Researcher: The residue that catches my eye on this target is a tryptophan, sitting on a strand in the middle of the site our binder covers. The target is a DUF4115 domain-containing protein from the Burkholderia cepacia complex, possibly just one domain of it. These are the starting sequences.
Target: MAAGQSMIELKVKQDCWFSVRDKNGKELFSALVRAGETKQVAGDGPFKVTIGNKAGLDTVAFDGKPVDPAKYSAARGNVARFTLP
Starting binder, 83 residues: NEEEEEEEEIEAAEEAADEAIEEMAPEIEQILAQSGINTYPVDIEVSVVSSSDGVTRRYRFKYTYTLEGGDIKFQMIGRRRLN

This is the structural model for those sequences.
């Protein structure tokens, strides 16, 4: 992780699509994360995040701090799309 | 610049796909209820005109609907630009 970059960490309890785009739309990560895994993505924010299976989410953290659930709890149904920070 | 315009394309494609998948949900519920299967895959193809060069960009989104404990949940499992 380069100096000045931010990190997003995802932990899932069910298989869950995870994608992260930087401010320019460049996809830093896009794949299905398997149940029980942790994935870390580093880059330059702000980020556009998709969590494809919200019911399978354990935790999401930004720069080591839990993301406020309000960022994704009001999402439509089981797919969450939101911006970090 | 082109990178900012690409982000806008992807967001527009995502919004269109989310809207389409929500519109399909009642029909999918009937299929699951009638067939006894508990998973139904759906591919959604959307088109967005790029503001940078006027070319139509096509995206394919992959979703599944899953019947779990009497509740239907959809999830996104993939996205791909086709051109």
């Amino acid at each position: 992780m380069a100096a000045g970059q931010s990190m997003i960490e995802l932990k899932v309890k069910q298989d869950c699509w995870f994608s992260v785009r930087d401010k320019n739309g460049k996809e830093l990560f896009s794949a299905l994360v398997r149940a029980g895994e942790t994935k870390q993505v580093a880059g330059d924010g702000p980020f556009k995040v998709t969590i494809g299976n919200k019911a399978g989410l354990d935790t999401v953290a930004f720069d080591g701090k839990p993301v406020d659930p309000a960022k994704y709890s009001a999402a439509r149904g089981n797919v969450a799309r939101f911006t970090l920070p | 610049n082109e990178e900012e315009e690409e982000e806008e394309e992807i967001e527009a494609a995502e919004e269109a796909a989310d809207e389409a998948i929500e519109e399909m949900a009642p029909e999918i519920e009937q299929i699951l209820a009638q067939s006894g299967i508990n998973t139904y895959p759906v591919d959604i193809e959307v088109s967005v005109v790029s503001s940078s060069d006027g070319v139509t960009r096509r995206y394919r989104f992959k979703y599944t609907y899953t019947l779990e404990g009497g509740d239907i949940k959809f999830q996104m499992i993939g996205r791909r630009r086709l051109n």
What surrounds that tryptophan, and how far can we trust the picture?

Modeller: It is the target's Trp17, and the binder's Met76, on strand 3, packs against it. Around it the target is strongly basic: Arg21, Lys48, Arg76 and Arg81. The binder's helix 1 faces those with a row of acids, while its strand 3 runs along the target's loops at Gly52-Asn53 and Gly77-Val79. As for trust, every verdict on binding here comes from judging predicted structures, so shapes and outcomes alike are computed, never measured.

Researcher: The first step is E68A. The binder's Glu68, on strand 2, only grazes the target's Gln14. Quick question: does this mutation make the binder bind better?

Modeller: No, predicted binding stays about the same, so the working design is unchanged. Ala68 has no steady contact with the target. Glu68 had little to lose, which probably explains the flat result.

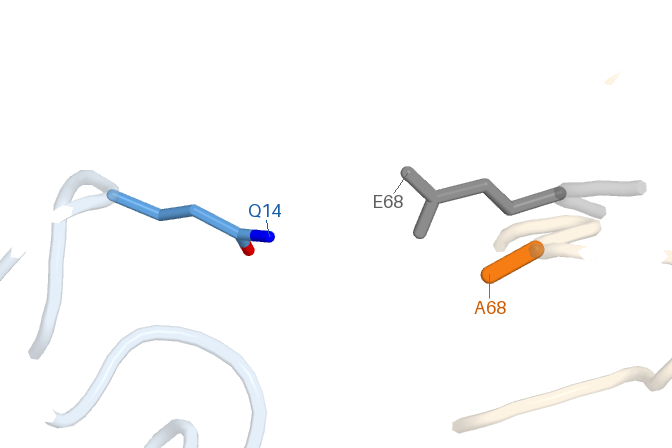
Close-up of E68A near the target's Gln14, with the old side chain in gray, the new one in orange and the target's residues in blue. Only one of the repeated predictions is pictured each time, with dashes for its possible hydrogen bonds; some don't hold up in repeat predictions, and the text doesn't count them.

Researcher: Next is D18Y, on helix 1. The binder's Asp18 forms a salt bridge with the target's Arg81. Does the variant still hold on as well as before?

Modeller: No, it is predicted to hold on far less well, and the working design keeps Asp18. The model finds no placement for the variant that it trusts, so there are no new contacts to read. A likely factor is that tyrosine has no negative charge to offer Arg81.

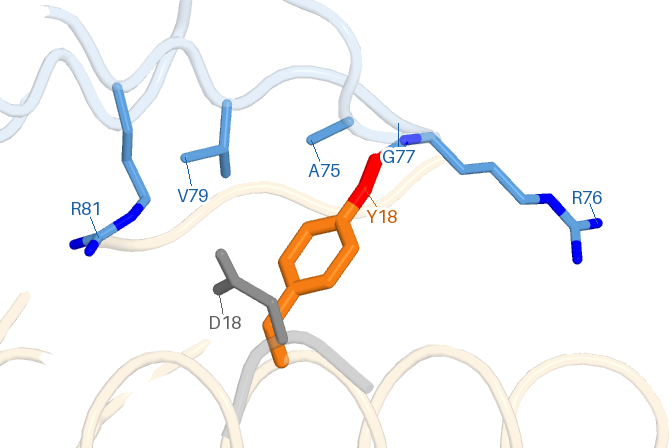
Close-up of D18Y beside the target's Arg76, Gly77, Val79 and Arg81.

Researcher: Now R79K, on strand 3. The binder's Arg79 forms a salt bridge with the target's Glu27, though it also lies close to Arg21, a like charge. Does swapping one basic residue for another make the association less stable?

Modeller: Yes, much less stable by prediction, so Arg79 stays. Again the variant's pose can't be trusted in detail. The positive charge survives the swap, so charge alone doesn't explain the drop; perhaps arginine's broader charged group matters here.

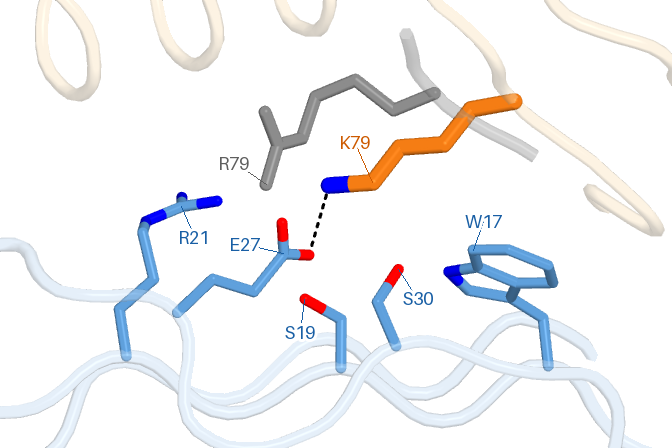
Close-up of R79K near the target's Trp17, Arg21 and Glu27.

Researcher: Then Q75L, also on strand 3. The binder's Gln75 packs on the target's Asn53. Keep or toss, binding-wise?

Modeller: Toss; predicted binding falls sharply, and the working design stays put. No reliable pose emerges for Leu75. My inference is that a greasy side chain is a poor partner for polar Asn53.

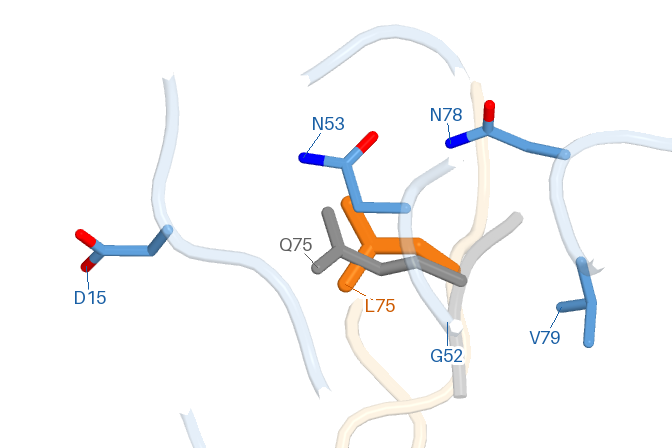
Close-up of Q75L beside the target's Asn53, Asn78 and Val79.

Researcher: This step carries two mutations, E11R and E68K. The binder's Glu11, on helix 1, forms a salt bridge with the target's Lys48, and Glu68 still just grazes Gln14. Gain, loss or wash?

Modeller: A large predicted loss, so neither is carried forward. The interface can't be read with confidence. Arg11 would put positive charge where an acid used to meet Lys48, which probably hurts. Still, the two mutations came together. E68A shows that losing the acid at 68 is harmless, but not that a lysine there would be.

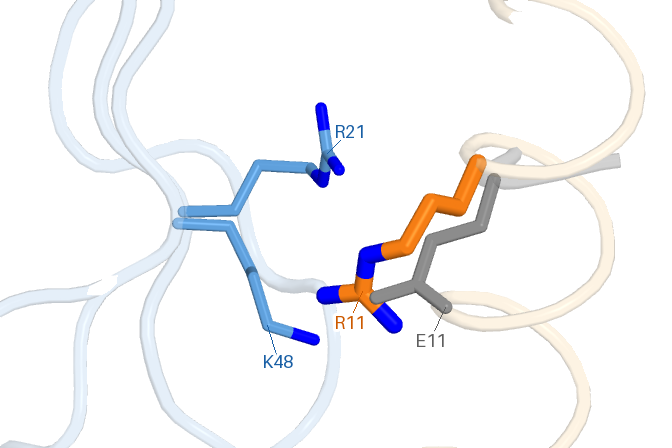
Close-up of E11R, laid onto the earlier design's pose, near the target's Arg21 and Lys48.

Researcher: Next, G78Y. The binder's Gly78, on strand 3, lightly touches the target's Trp17. A tyrosine could offer that tryptophan an aromatic partner. Does it make the binder bind better?

Modeller: No, it is predicted to bind worse, and glycine remains in the working design. The model can't settle on a dependable position for the variant, so any stacking on Trp17 is unconfirmed. Tyrosine is far bulkier than glycine, and there may simply be no room for it.

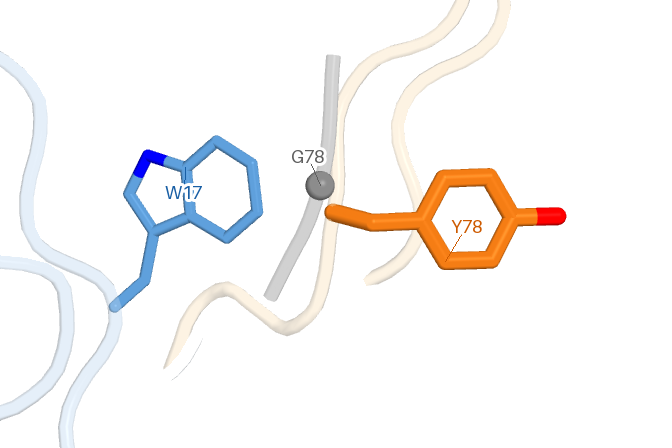
Close-up of G78Y beside the target's Trp17.

Researcher: Another pair: E4N and M76L. The binder's Glu4, on helix 1, makes slight contact with the target's Asn24. Met76 packs on Trp17, and its backbone hydrogen-bonds with the backbone of Gly52. Does this variant hold on as well as before?

Modeller: Yes, and even better by prediction, so both mutations enter the working design. Leu76 keeps Trp17 and the backbone pairing with Gly52, and adds packing on the target's Val79. Asn4 makes only slight contact, now with Lys23 as well as Asn24. The extra nonpolar contact at 76 is a plausible reason, but nothing here separates the two mutations.

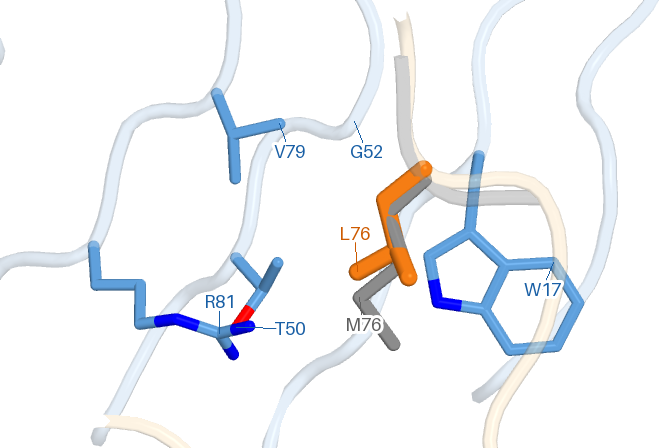
Close-up of M76L near the target's Trp17, Gly52 and Val79.

Researcher: From that new base, F74W on strand 3. The binder's Phe74 packs on the target's Gly77 and Val79, and its backbone hydrogen-bonds to Asn78. Does the larger aromatic make the association less stable?

Modeller: No, the association is predicted to become more stable, and Trp74 joins the working design. It keeps Gly77, Val79 and the backbone bond with Asn78, and now packs on Arg76 too. Nearby, the binder's Glu15 gains a salt bridge with Arg76 and Glu11 packs on Lys48, while Leu76 loses its packing on Val79. The likely benefit is the wider aromatic surface, which reaches one more target residue.

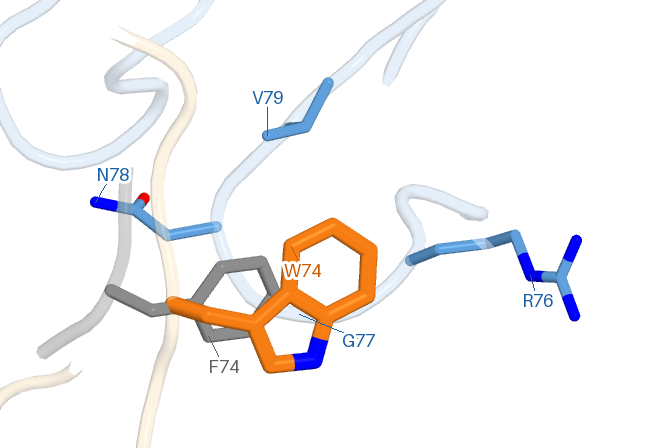
Close-up of F74W beside the target's Arg76, Gly77, Asn78 and Val79.

Researcher: R79K comes back, now on the improved background. The binder's Arg79 still has its salt bridge with Glu27 and still sits near Arg21. Keep or toss?

Modeller: Toss; predicted binding worsens, though less drastically than the first time, and Arg79 stays. This time the pose is readable. Lys79 keeps the salt bridge with Glu27, remains near Arg21 and even packs on Trp17, while the binder's Glu22 adds packing on Arg76. The contacts therefore don't explain the loss. The most I'd infer is that arginine's broader charged group suits this spot better than lysine's compact one.

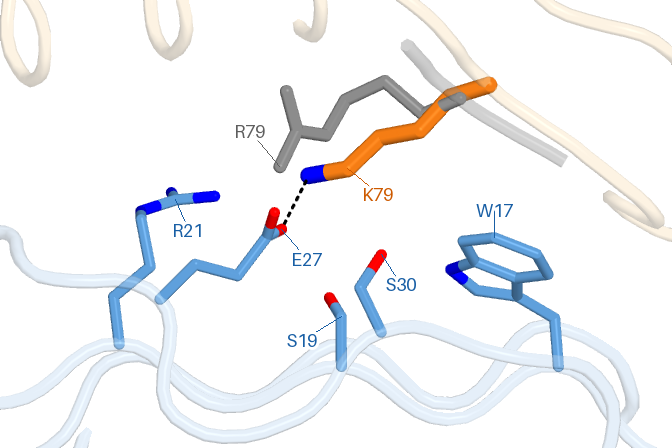
Close-up of R79K on the later design, near the target's Trp17, Arg21 and Glu27.

Researcher: Position 75 again, this time Q75Y. The binder's Gln75 packs on the target's Asn53. A quick sanity check: gain, loss or wash?

Modeller: A wash by prediction, so the working design keeps Gln75. Tyr75 packs on Asn53 and also on Asn78. The binder's Trp74 gains a side-chain hydrogen bond to the backbone of Arg76 but gives up its packing on Val79, which Leu76 picks up. Tyrosine is large but carries a polar hydroxyl, which may be why it is tolerated among asparagines where leucine isn't.

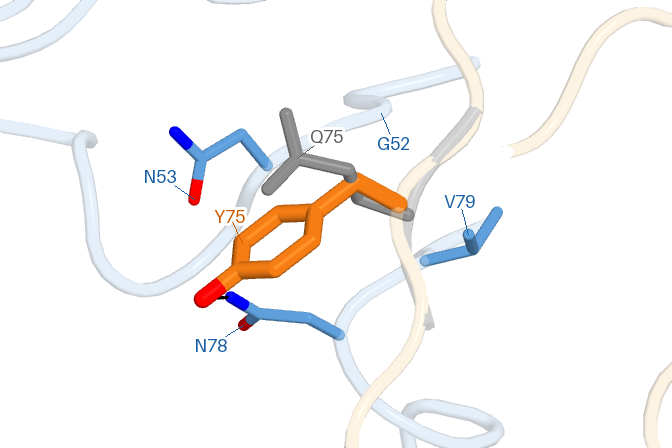
Close-up of Q75Y beside the target's Asn53, Asn78 and Val79.

Researcher: Next, E22Y, towards the far end of helix 1. The binder's Glu22 forms a salt bridge with the target's Arg76. Does the aromatic replacement improve binding?

Modeller: No, the prediction is worse binding, and Glu22 stays. Tyr22 does make contacts: it packs on Arg76 and Gly77, and its side chain hydrogen-bonds to the backbone of Gly77. Elsewhere the binder gains salt bridges from Glu7 to Lys48 and from Glu19 to Arg76. It loses Glu15's salt bridge with Arg76, Trp74's packing on Arg76 and Glu11's packing on Lys48. Arg76 ends up with one acidic partner instead of two, which may be the cost.

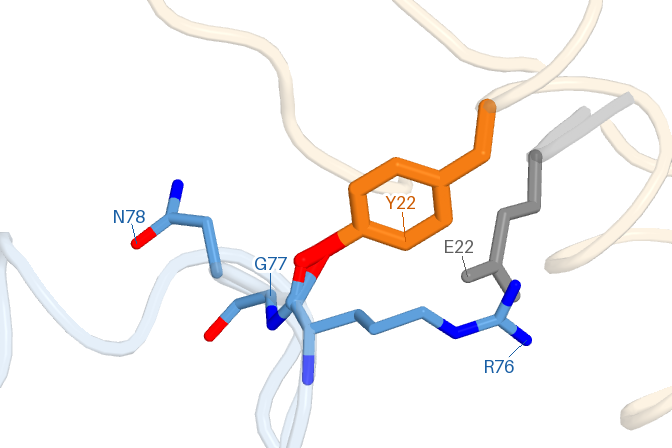
Close-up of E22Y beside the target's Arg76, Gly77 and Asn78.

Researcher: A double step on helix 1: E7D and E14R. The binder's Glu7 forms a salt bridge with the target's Arg21 and packs on Gly25 and Lys48. Glu14 forms salt bridges with Arg21 and Arg81 and packs on Arg81. Does the variant hold on as well?

Modeller: No, far less well by prediction, so both glutamates stay. There is no trustworthy pose to inspect. Arg14 would set positive charge against two target arginines, a probable problem, while Asp7 keeps its charge on a shorter side chain. The step can't say how much each contributes.

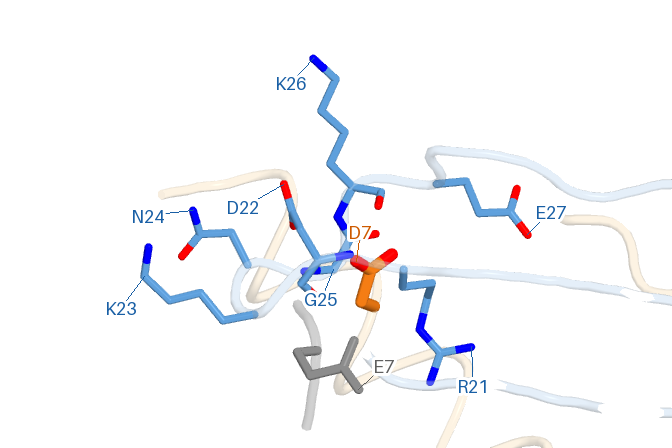
Close-up of E7D, laid onto the earlier design's pose, near the target's Arg21, Asn24 and Gly25.

Researcher: Another double: E15S and W74H. The binder's Glu15 has a salt bridge with the target's Arg76. Trp74 packs on Arg76, Gly77 and Val79, with a backbone-to-backbone bond to Asn78. Does this make the association less stable?

Modeller: Yes, far less stable in the prediction, and the working design is untouched. The model offers no contacts worth reading. The pair removes an acid facing Arg76 and shrinks the aromatic beside it. Either loss could matter, and they aren't separated.

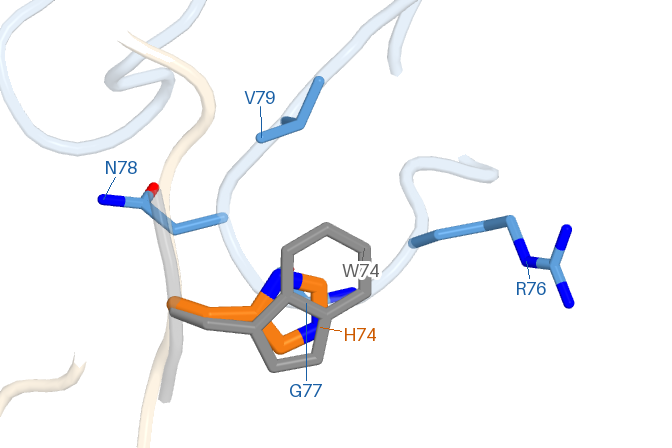
Close-up of W74H, laid onto the earlier design's pose, beside the target's Arg76, Gly77, Asn78 and Val79.

Researcher: Now F61R, on strand 2. The binder's Phe61 makes only marginal contact with the target's Arg81. Keep or toss?

Modeller: Toss; the predicted drop is large, and Phe61 remains. The variant's position is too uncertain to interpret. Bringing an arginine up to Arg81 sets like charges against each other, a reasonable suspect.

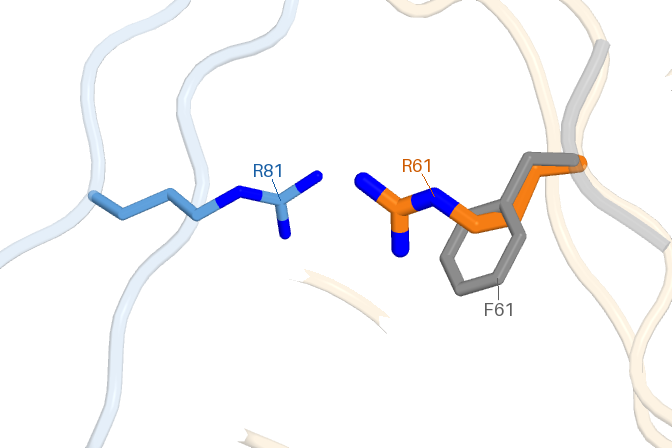
Close-up of F61R, laid onto the earlier design's pose, near the target's Arg81.

Researcher: Next, E14P. The binder's Glu14 still forms salt bridges with the target's Arg21 and Arg81, and packs on Arg81. Gain, loss or wash?

Modeller: A heavy loss, by prediction, so Glu14 stays. No contacts can be assigned reliably. Proline removes the acid and also tends to disrupt a helix from within, so either effect could be responsible.

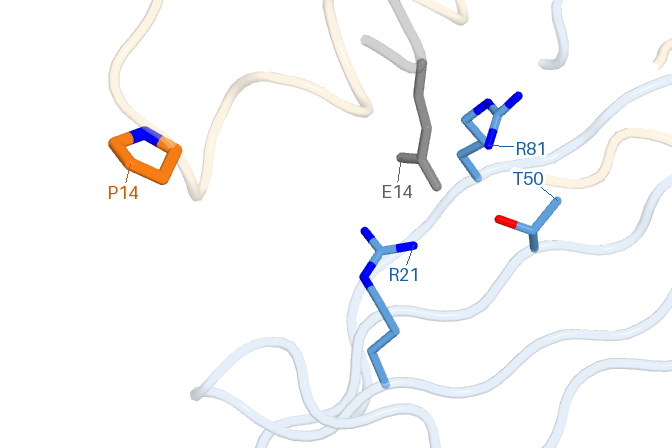
Close-up of E14P, laid onto the earlier design's pose, near the target's Arg21 and Arg81.

Researcher: Then K73D, on strand 3. The binder's Lys73 has no steady contact with the target. Does an aspartate there improve binding?

Modeller: Yes, predicted binding goes up, and Asp73 enters the working design. It packs on the target's Gly77 and Asn78, and its side chain hydrogen-bonds to the backbone of Asn78. Trp74's side chain now bonds to the backbone of Arg76, Glu7 gains a salt bridge with Lys48, and Leu76 packs on Val79. In exchange, Trp74 loses Val79 and Glu11 its packing on Lys48. A short, polar side chain that can hydrogen-bond to the loop is the likely advantage.

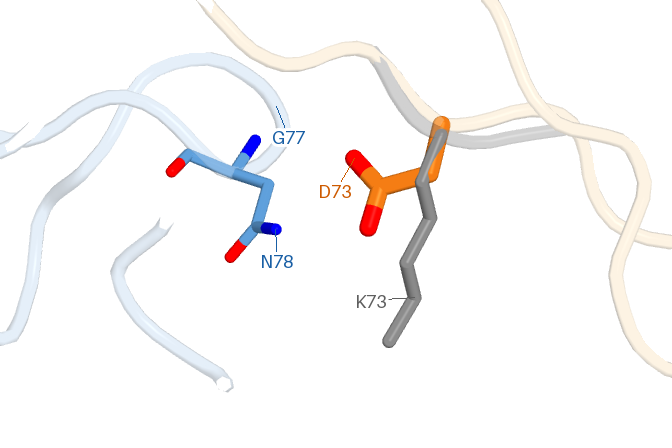
Close-up of K73D beside the target's Gly77 and Asn78.

Researcher: So where does the working design end up?

Modeller: That last variant is the best overall, predicted to bind far better than the start. It carries E4N, M76L, F74W and K73D.
Final binder: NEENEEEEEIEAAEEAADEAIEEMAPEIEQILAQSGINTYPVDIEVSVVSSSDGVTRRYRFKYTYTLEGGDIDWQLIGRRRLN

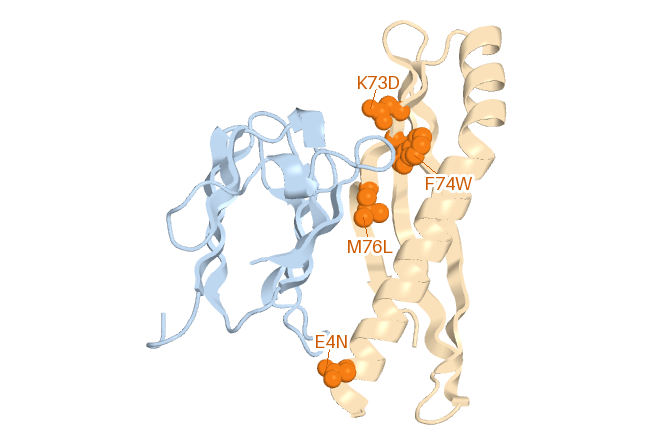
The whole final complex, with the target in pale blue, the binder in pale orange and the side chains that differ from the start as orange spheres.

Researcher: What does this target want from a binder, then?

Modeller: The predictions favor a helix lined with acids against its basic patch. In the final model, Glu7, Glu11, Glu14, Glu15, Asp18 and Glu22 form salt bridges with Arg21, Lys48, Arg76 or Arg81. The evidence is clearest at 18 and 22, where tyrosine alone costs binding. At 14, both replacements fail, but one is a proline and the other came with a partner; 7, 11 and 15 were changed only in pairs.

Researcher: And strand 3?

Modeller: It needs a different side chain at each position. At 73, the predictions favor a short acid that can bond to the loop at Asn78. At 74, they favor a broad aromatic: tryptophan beats phenylalanine, while histidine was tried only alongside E15S. Position 75 accepts glutamine or tyrosine but not leucine. At 76, a nonpolar side chain covers Trp17, and leucine looks good, though it shares its credit with E4N. Position 79 prefers arginine to lysine on both backgrounds, for reasons the contacts leave open.

Researcher: What should a designer avoid?

Modeller: Going by the predictions, avoid arginine at 61, near the target's Arg81, and bulk at 78, where tyrosine does worse than glycine. Be wary, too, of positive charge on the helix face, though there it was tested only in pairs. Position 68 is freer, at least for alanine.